A lysine stands out on the strands of dodecin from Halobacteria, a positive charge in a site rich in acidic and hydrophobic residues. The binder is an antibody Fv. All structures here are computed models, and the binding outcomes drawn from them are predictions, not measurements.

Target: MGETIKVIELVGTSTDSWEDAAQNALNDADELLENLSGIEIESQTADIEDGQIERYKTTVHVAFALQDR

Starting design: VH: QVQLPESGPRLVKPSETLSLTCSVSGEPMSGGVIQWTWIRQHPGKGLEWIGNIFVNGITNYSPSLKTRLTISIDTSKNQFYLRLNSATAADTAVYYCARDGGENDDGTIIYDGMGVWGQGTTVTVSS VL: DIVMTQSPLSLPVTPGEPASISCRSSQSLVNFAGNSDLDWYLQKPGQSPQLLIYLSSIRFSGVPDRFSGSGSGTYFTLKISRVEAEDVGVYYCMQDLRTPYTFGQGTKVEIK

Modelled complex:
Amino acid sequence: MGETIKVIELVGTSTDSWEDAAQNALNDADELLENLSGIEIESQTADIEDGQIERYKTTVHVAFALQDR
Amino acid sequence: QVQLPESGPRLVKPSETLSLTCSVSGEPMSGGVIQWTWIRQHPGKGLEWIGNIFVNGITNYSPSLKTRLTISIDTSKNQFYLRLNSATAADTAVYYCARDGGENDDGTIIYDGMGVWGQGTTVTVSS
Amino acid sequence: DIVMTQSPLSLPVTPGEPASISCRSSQSLVNFAGNSDLDWYLQKPGQSPQLLIYLSSIRFSGVPDRFSGSGSGTYFTLKISRVEAEDVGVYYCMQDLRTPYTFGQGTKVEIK
Repeated sequence: MGETIKVIELVGTSTDSWEDAAQNALNDADELLENLSGIEIESQTADIEDGQIERYKTTVHVAFALQDR
Repeated sequence: QVQLPESGPRLVKPSETLSLTCSVSGEPMSGGVIQWTWIRQHPGKGLEWIGNIFVNGITNYSPSLKTRLTISIDTSKNQFYLRLNSATAADTAVYYCARDGGENDDGTIIYDGMGVWGQGTTVTVSS
Repeated sequence: DIVMTQSPLSLPVTPGEPASISCRSSQSLVNFAGNSDLDWYLQKPGQSPQLLIYLSSIRFSGVPDRFSGSGSGTYFTLKISRVEAEDVGVYYCMQDLRTPYTFGQGTKVEIK
């Protein structure tokens, strides 16, 4: 049987980097992922305060299998 | 079984804040990929997605409402909330909460889409 | 924003006959895993919407098999093989590929 793949859009945040922001989004999804199929980066933005990056934001699409056999 | 009753004032005066609560019963709000969602329907019109929230507090808002809209969540109360500031008559609608995504009884993700909806609450913005 | 356009907007039907509703998106709804992020909902008179179909073709639990969804990319079809009286209401397609998620205008199905 083929797998049915769901993709969801998540936004992760971090004070350290866009990569860490993406990982934080995946950590929130990790409890439900049985078969991670992939991730796609949709955007990277940041909140600016006093000329400094205050918070990194990474929007991701996360793919995982819908499971129930 | 999961139920999503909406509650809050049914009459809101113009310029005041529209505030609603969705109370989740039947299971805890714990899935990280579940999108706790607000939908509205103006009188005689179709459905409009307003926004959603994940349990980590990350939100997505409809651009048309973003400047006035706050969606928040309190997992200890098993509730999520809608606040829409500076209400106008154009905000008169039936408001639904919904659960986007779901899992079977062993925690496996089994569907996409809004499989559970509240019964809806009518909010009228009028002087 | 992805615009969803349904046709027809009004669909009078005779019980026992087939019905077909189309939905077109302004952009491809194919996600990076190759599935189409298109859902179908039914709102029966006086009720909340209910999910019928997700990922363009998968029936939600408890939905009768007379309902089927098909299509990919930008054009999608919901079919009812034999309409029953309980199937009246407004049908909506919805994309959930990119926020803001958007619905079609609705197709009102009623017994003629």

Numbering is sequential along each chain, not by an antibody scheme. Binder residues are labeled VH or VL, and unlabeled residues belong to the target. Each mutant is built from and compared with the incumbent, the best design so far.

## Mutant 1

VH D112P and VL N31T alter CDR-H3 and CDR-L1 of the starting design, which has no reliable pose from which to read contacts. With these mutations, the binder is predicted to grip the target better, and it becomes the incumbent. VH Pro112 rests against Lys6, and VL Thr31 against Val7. Proline may stiffen its loop, and threonine's methyl group may suit valine, but neither effect is isolated.

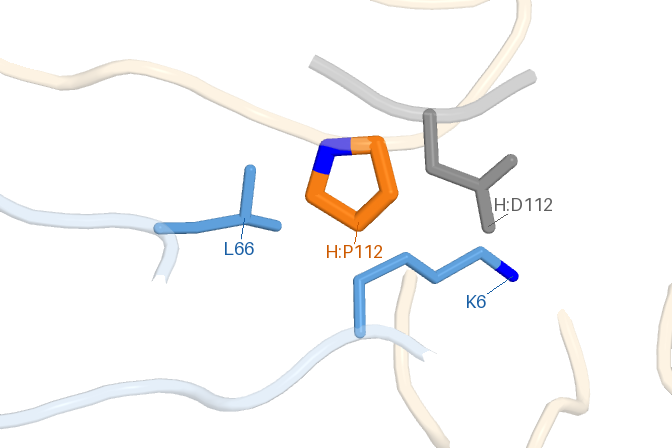
VH D112P is shown near Lys6 and Leu66, with the old side chain gray, the new one orange and target residues blue. Throughout, dashed lines are the polar contacts of just the one model drawn; a bond that most other predictions lack is treated as absent in the text.

## Mutant 2

VH T108I replaces a threonine grazing Arg69, and VL N35R an asparagine hydrogen-bonded to the Ile5 backbone. Predicted binding after these mutations is weaker. The complex cannot be modeled reliably; arginine may be too long to preserve the backbone bond.

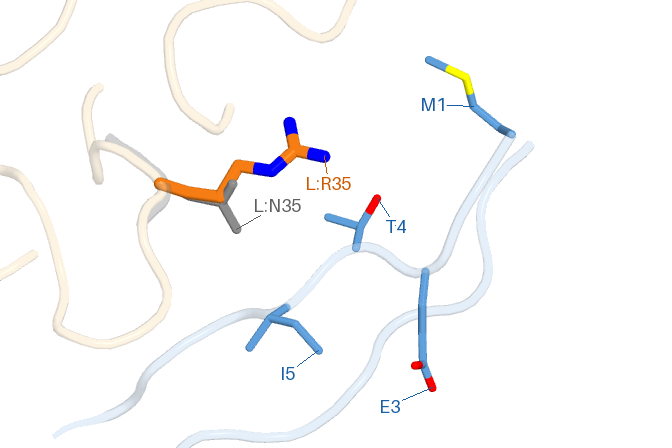
VL N35R is shown with Met1, Glu3, Thr4 and Ile5.

## Mutant 3

VH F54H changes a ring lying against Leu10 and Leu32, while VH I110F changes a contact with Arg69. The predicted classification is affinity-reducing. No dependable pose emerges. Polar histidine may suit the leucines poorly, or the new phenylalanine may crowd Arg69.

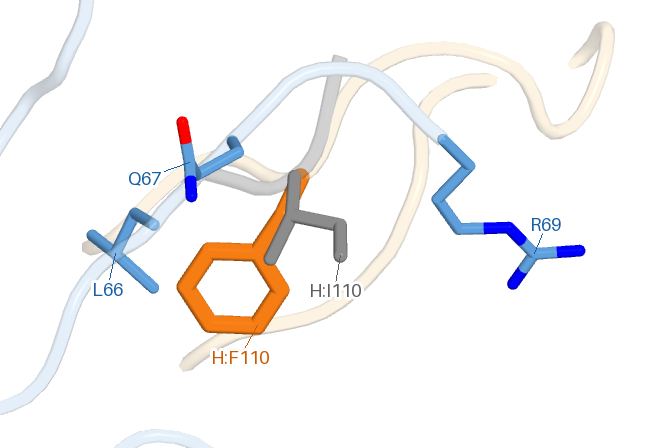
VH I110F is laid onto the earlier design's pose beside Leu66, Gln67 and Arg69.

## Mutant 4

VH G32Y adds a side chain where glycine only brushes Leu32. Through this mutation, computed affinity holds steady, and the incumbent stays. The tyrosine lies against Asp28 and Leu32, so there seems to be room for bulk, though the added contact brings no evident benefit.

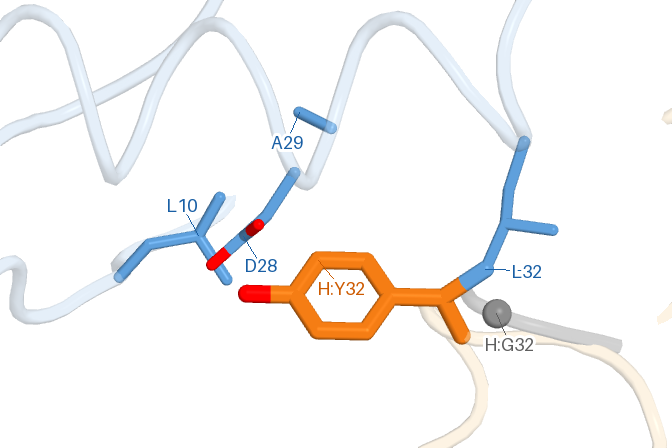
VH G32Y is shown near Leu10, Asp28, Ala29 and Leu32, with the old binder laid onto the new pose.

## Mutant 5

VL T31I alters the contact with Val7, and VL N35R again replaces the hydrogen-bond partner of Ile5. The predicted outcome is a large loss of binding. The binder's placement becomes uncertain. Both mutants carrying VL N35R fare worse, casting suspicion on the arginine, although neither tests it alone.

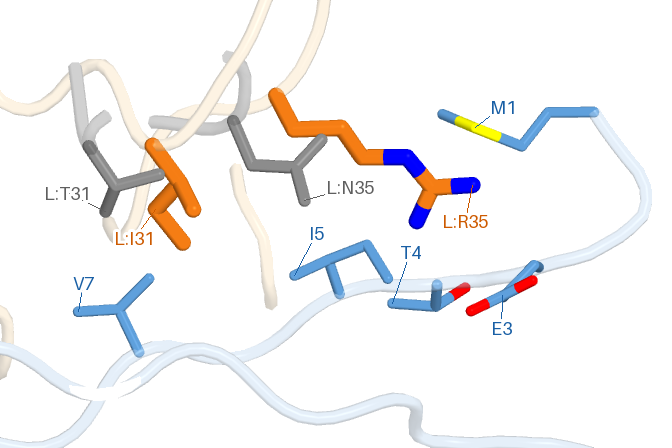
VL T31I and VL N35R are laid onto the earlier design's pose near Thr4, Ile5 and Val7.

## Mutant 6

VH V33K replaces a valine touching Leu33 and Phe64, and VL L97S a leucine touching His61. The predicted verdict is an impaired binder. New contacts cannot be assigned, but a charge beside hydrophobic residues and reduced packing against His61 are both plausible costs.

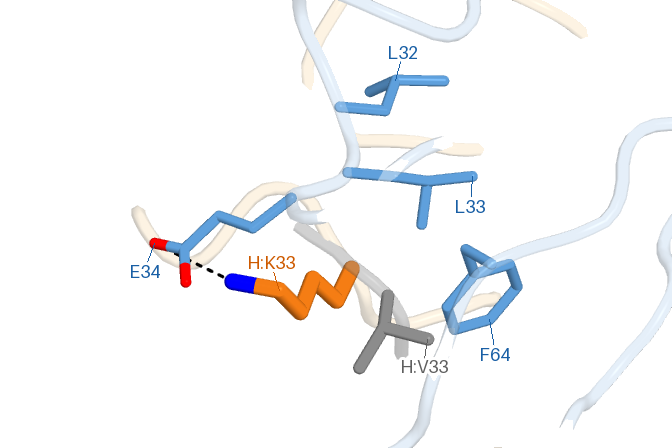
VH V33K is shown with Leu32, Leu33, Glu34 and Phe64.

## Mutant 7

VH F54M changes the residue against Leu10 and Leu32, and VL T31W the one against Val7. With this pair, the binder is predicted to grip far worse. No trustworthy pose remains. Tryptophan may be too large for threonine's place, though the methionine could also contribute.

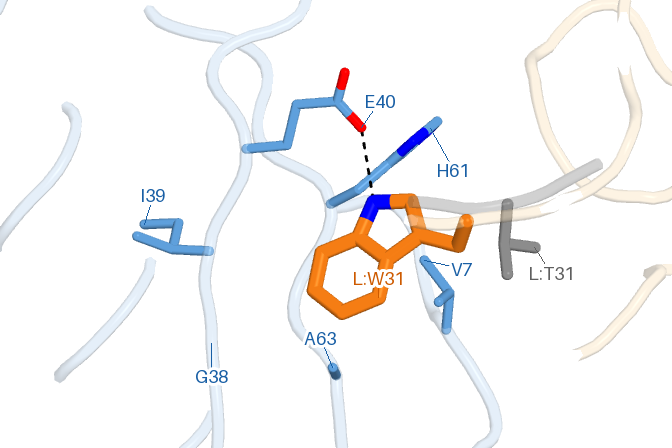
VL T31W is shown with Val7, Gly38, Ile39, Glu40, His61 and Ala63.

## Mutant 8

VH F54L shrinks the side chain meeting Leu10 and Leu32, while VL L55H replaces a leucine that skims Thr4. Modeled binding afterward is weaker. The pose is too uncertain for contacts to show which mutation is responsible.

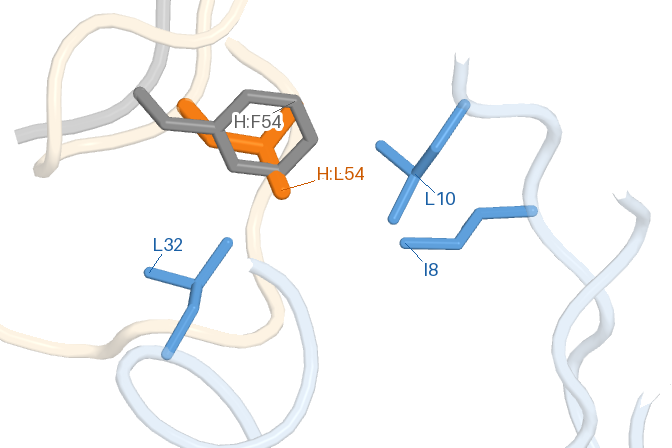
VH F54L is shown with Ile8, Leu10 and Leu32.

## Mutant 9

VH N56M replaces an asparagine against Leu32, and VL R98Y an arginine that touches His61 and forms a salt bridge with Glu42. The pair is classed as affinity-neutral in the prediction and is not kept. Methionine meets Asp28, tyrosine retains the His61 contact, and VL Phe32 now reaches Val62. The new packing may offset the lost salt bridge.

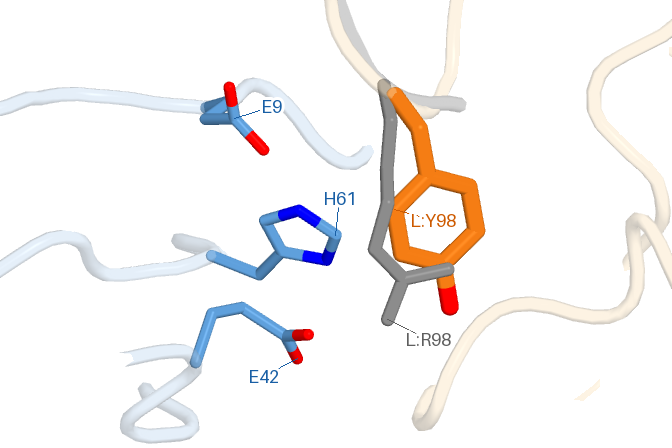
VL R98Y is shown with Glu9, Glu42 and His61.

## Mutant 10

VH F54L, now alone, removes the ring against Leu10 and Leu32. The computed verdict is an equivalent binder, so the incumbent stands. The new leucine only grazes Leu10, but VH Asn56 gains a possibly compensating hydrogen bond to Asp28. The loss in mutant 8 therefore probably reflects VL L55H or the combination.

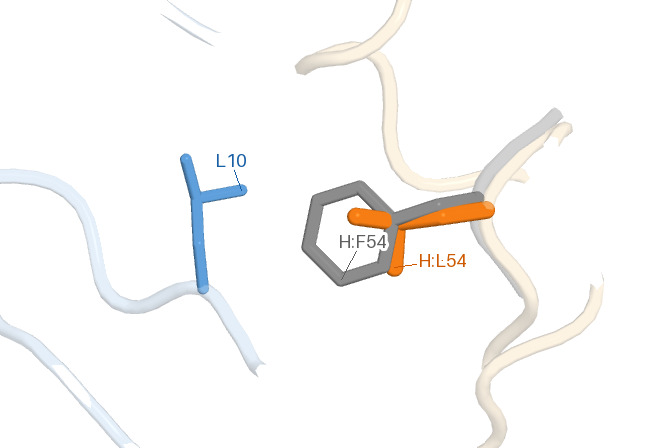
VH F54L is shown beside Leu10, with the old binder laid onto the new pose.

## Mutant 11

VL L97Y and VL R98E replace two neighbors of His61, the second also paired with Glu42. Through these mutations, predicted affinity falls. The model settles on no reliable arrangement. Since uncharged tyrosine is tolerated at VL position 98 in mutant 9, repulsion from Glu42 or crowding by VL Tyr97 seems likelier than loss of the salt bridge alone.

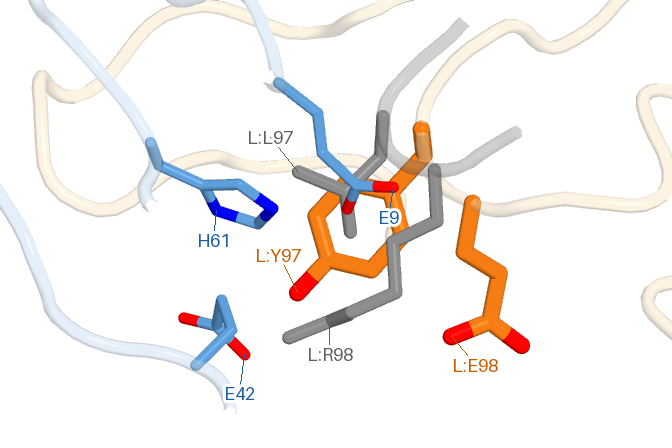
VL L97Y and VL R98E are shown with Glu9, Glu42 and His61.

## Mutant 12

VH G32P replaces the glycine brushing Leu32, and VL F32S removes a ring contacting Val7, Gly38, Ile39, Glu40, His61 and Ala63. The outcome is a large loss of predicted binding. No credible pose results. Serine probably cannot cover this broad patch, and proline may also distort CDR-H1.

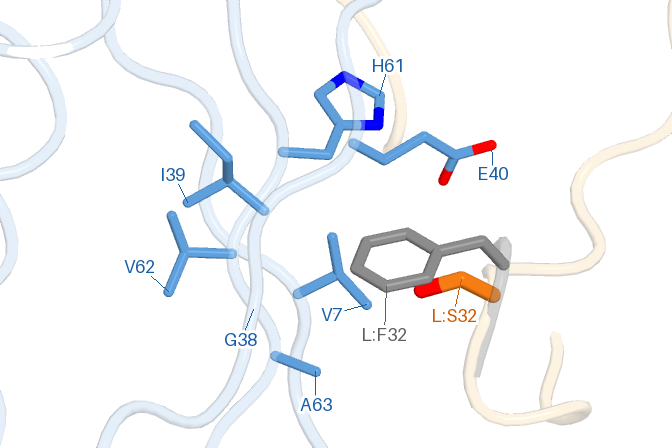
VL F32S is shown with Val7, Gly38 to Glu40, and His61 to Ala63.

## Mutant 13

VH V33S replaces the valine against Leu33 and Phe64, and VL T99L a threonine hydrogen-bonded to Glu9. With both mutations, the binder is predicted to grip far better and becomes the incumbent. Serine keeps the Phe64 contact, while leucine lies along Glu9 and makes a backbone hydrogen bond to it. VH Asn56 also bonds to Glu31, and VL Phe32 reaches Val62. The interface may seat more closely overall, but neither mutation can take sole credit.

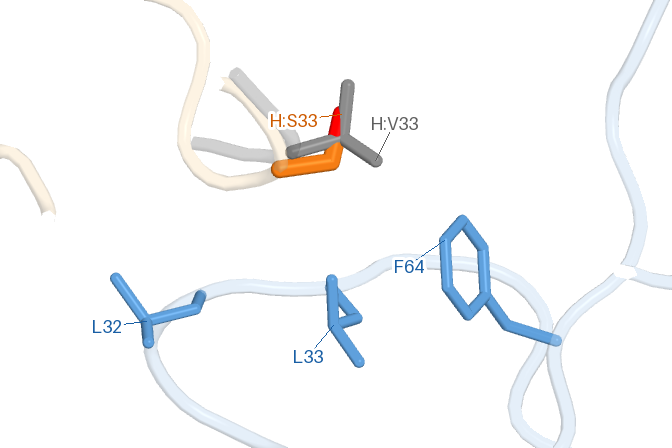
VH V33S is shown with Leu32, Leu33 and Phe64.

## Mutant 14

VH G32K puts lysine where glycine scarcely reaches Leu32. Predicted binding after the mutation is about the same, and it is not kept. Lysine contacts Leu32, Leu33 and Glu34, and VH Ser33 trades Phe64 for a hydrogen bond to the Glu34 backbone. VL Asp37 meets Lys6, while VL Phe32 leaves Val62. These gains and losses may cancel.

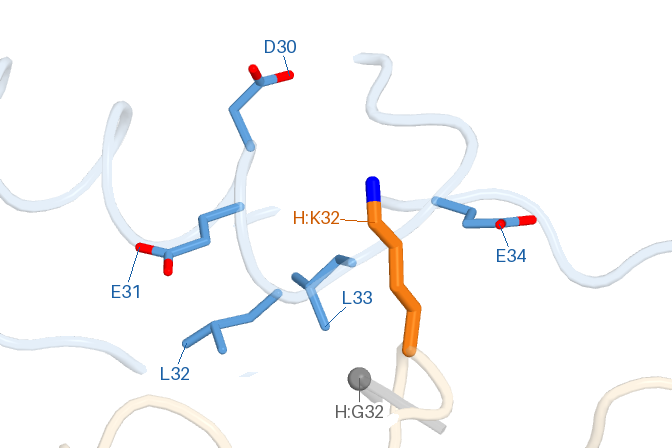
VH G32K is shown with Asp30 through Glu34.

## Mutant 15

VH N56D replaces an asparagine that bonds to Glu31 and touches Leu32, and VL L99Y the leucine engaging Glu9. The predicted classification is strongly affinity-reducing. Aspartate still touches Leu32 but sits near the negative Asp28, and tyrosine contacts Glu9 without the backbone bond. Repulsion and lost hydrogen bonds are the likely costs.

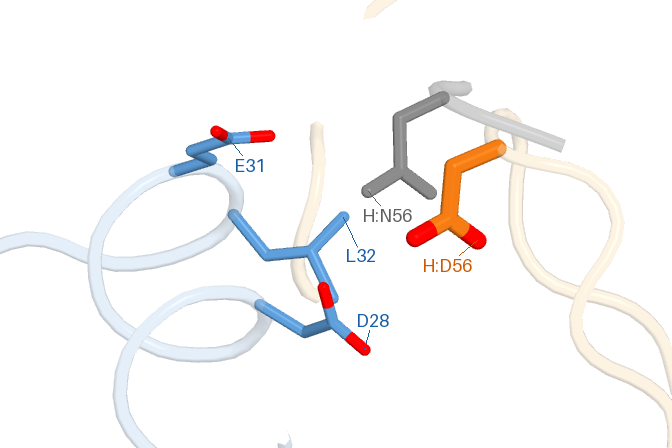
VH N56D is shown with Asp28, Glu31 and Leu32.

## Mutant 16

VH D105E lengthens a CDR-H3 side chain with no consistent target contact. The predicted verdict is an improved binder, and the mutation is kept. Glutamate makes no lasting contact either, but VH Thr108 gains Gln67, and VH Ile109 gains Phe64 and Leu66. VH Ser33 loses Phe64, and VL Phe32 loses Val62. The benefit appears indirect, perhaps through a shift of the loop.

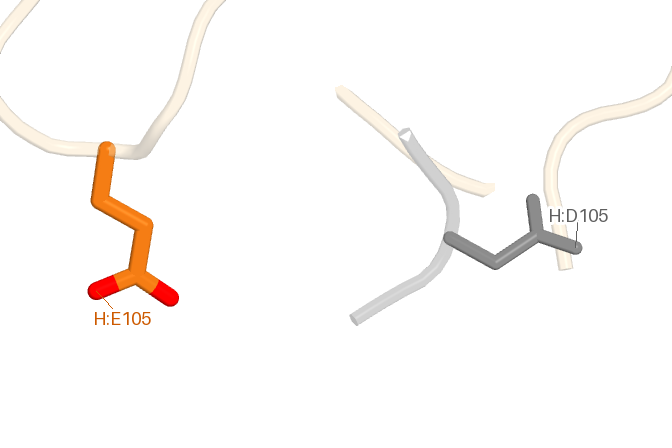
VH D105E is shown with the old binder laid onto the new pose and no target residue near enough to draw.

## The resulting design

Mutant 16 is the overall best, carrying VH V33S, D105E and D112P with VL N31T and T99L. Its predicted binding is far better than that of the starting design, and its interface is modeled with moderate confidence.

Final design: VH: QVQLPESGPRLVKPSETLSLTCSVSGEPMSGGSIQWTWIRQHPGKGLEWIGNIFVNGITNYSPSLKTRLTISIDTSKNQFYLRLNSATAADTAVYYCARDGGENEDGTIIYPGMGVWGQGTTVTVSS VL: DIVMTQSPLSLPVTPGEPASISCRSSQSLVTFAGNSDLDWYLQKPGQSPQLLIYLSSIRFSGVPDRFSGSGSGTYFTLKISRVEAEDVGVYYCMQDLRLPYTFGQGTKVEIK

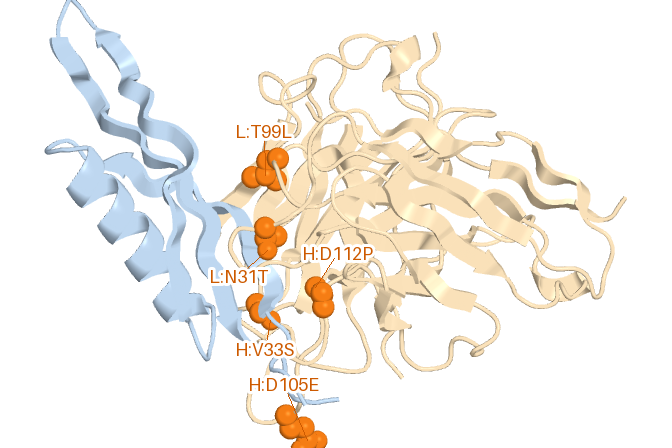
The final complex is shown with the target pale blue, the binder pale orange and side chains that differ from the start as orange spheres.

On the target's strands, the predictions favor a broad aromatic contact from VL Phe32, flanked by small VL Thr31 against Val7 and VL Asn35 bonding to the Ile5 backbone. Lys6 forms salt bridges with VL Asp37 and VL Asp96, both untested here, and rests against VH Pro112. VL Leu97 and VL Leu99 supply aliphatic packing against His61 and Glu9, respectively, while VL Arg98 pairs with Glu42.

Near the helix, the favored design has small VH Ser33 bonded backbone to backbone with Leu32, a hydrophobic phenylalanine at VH position 54 (leucine is tolerated), and an uncharged residue at VH position 56. In CDR-H3, VH Ile109 covers Phe64 and Leu66.

The predictions give no reward for extra bulk at VH position 32. They disfavor acidic residues facing Asp28 or Glu42, lysine at VH position 33, larger side chains at VL positions 31 and 35, and loss of the VL Phe32 ring. Each of these cautions is inferred from paired mutations.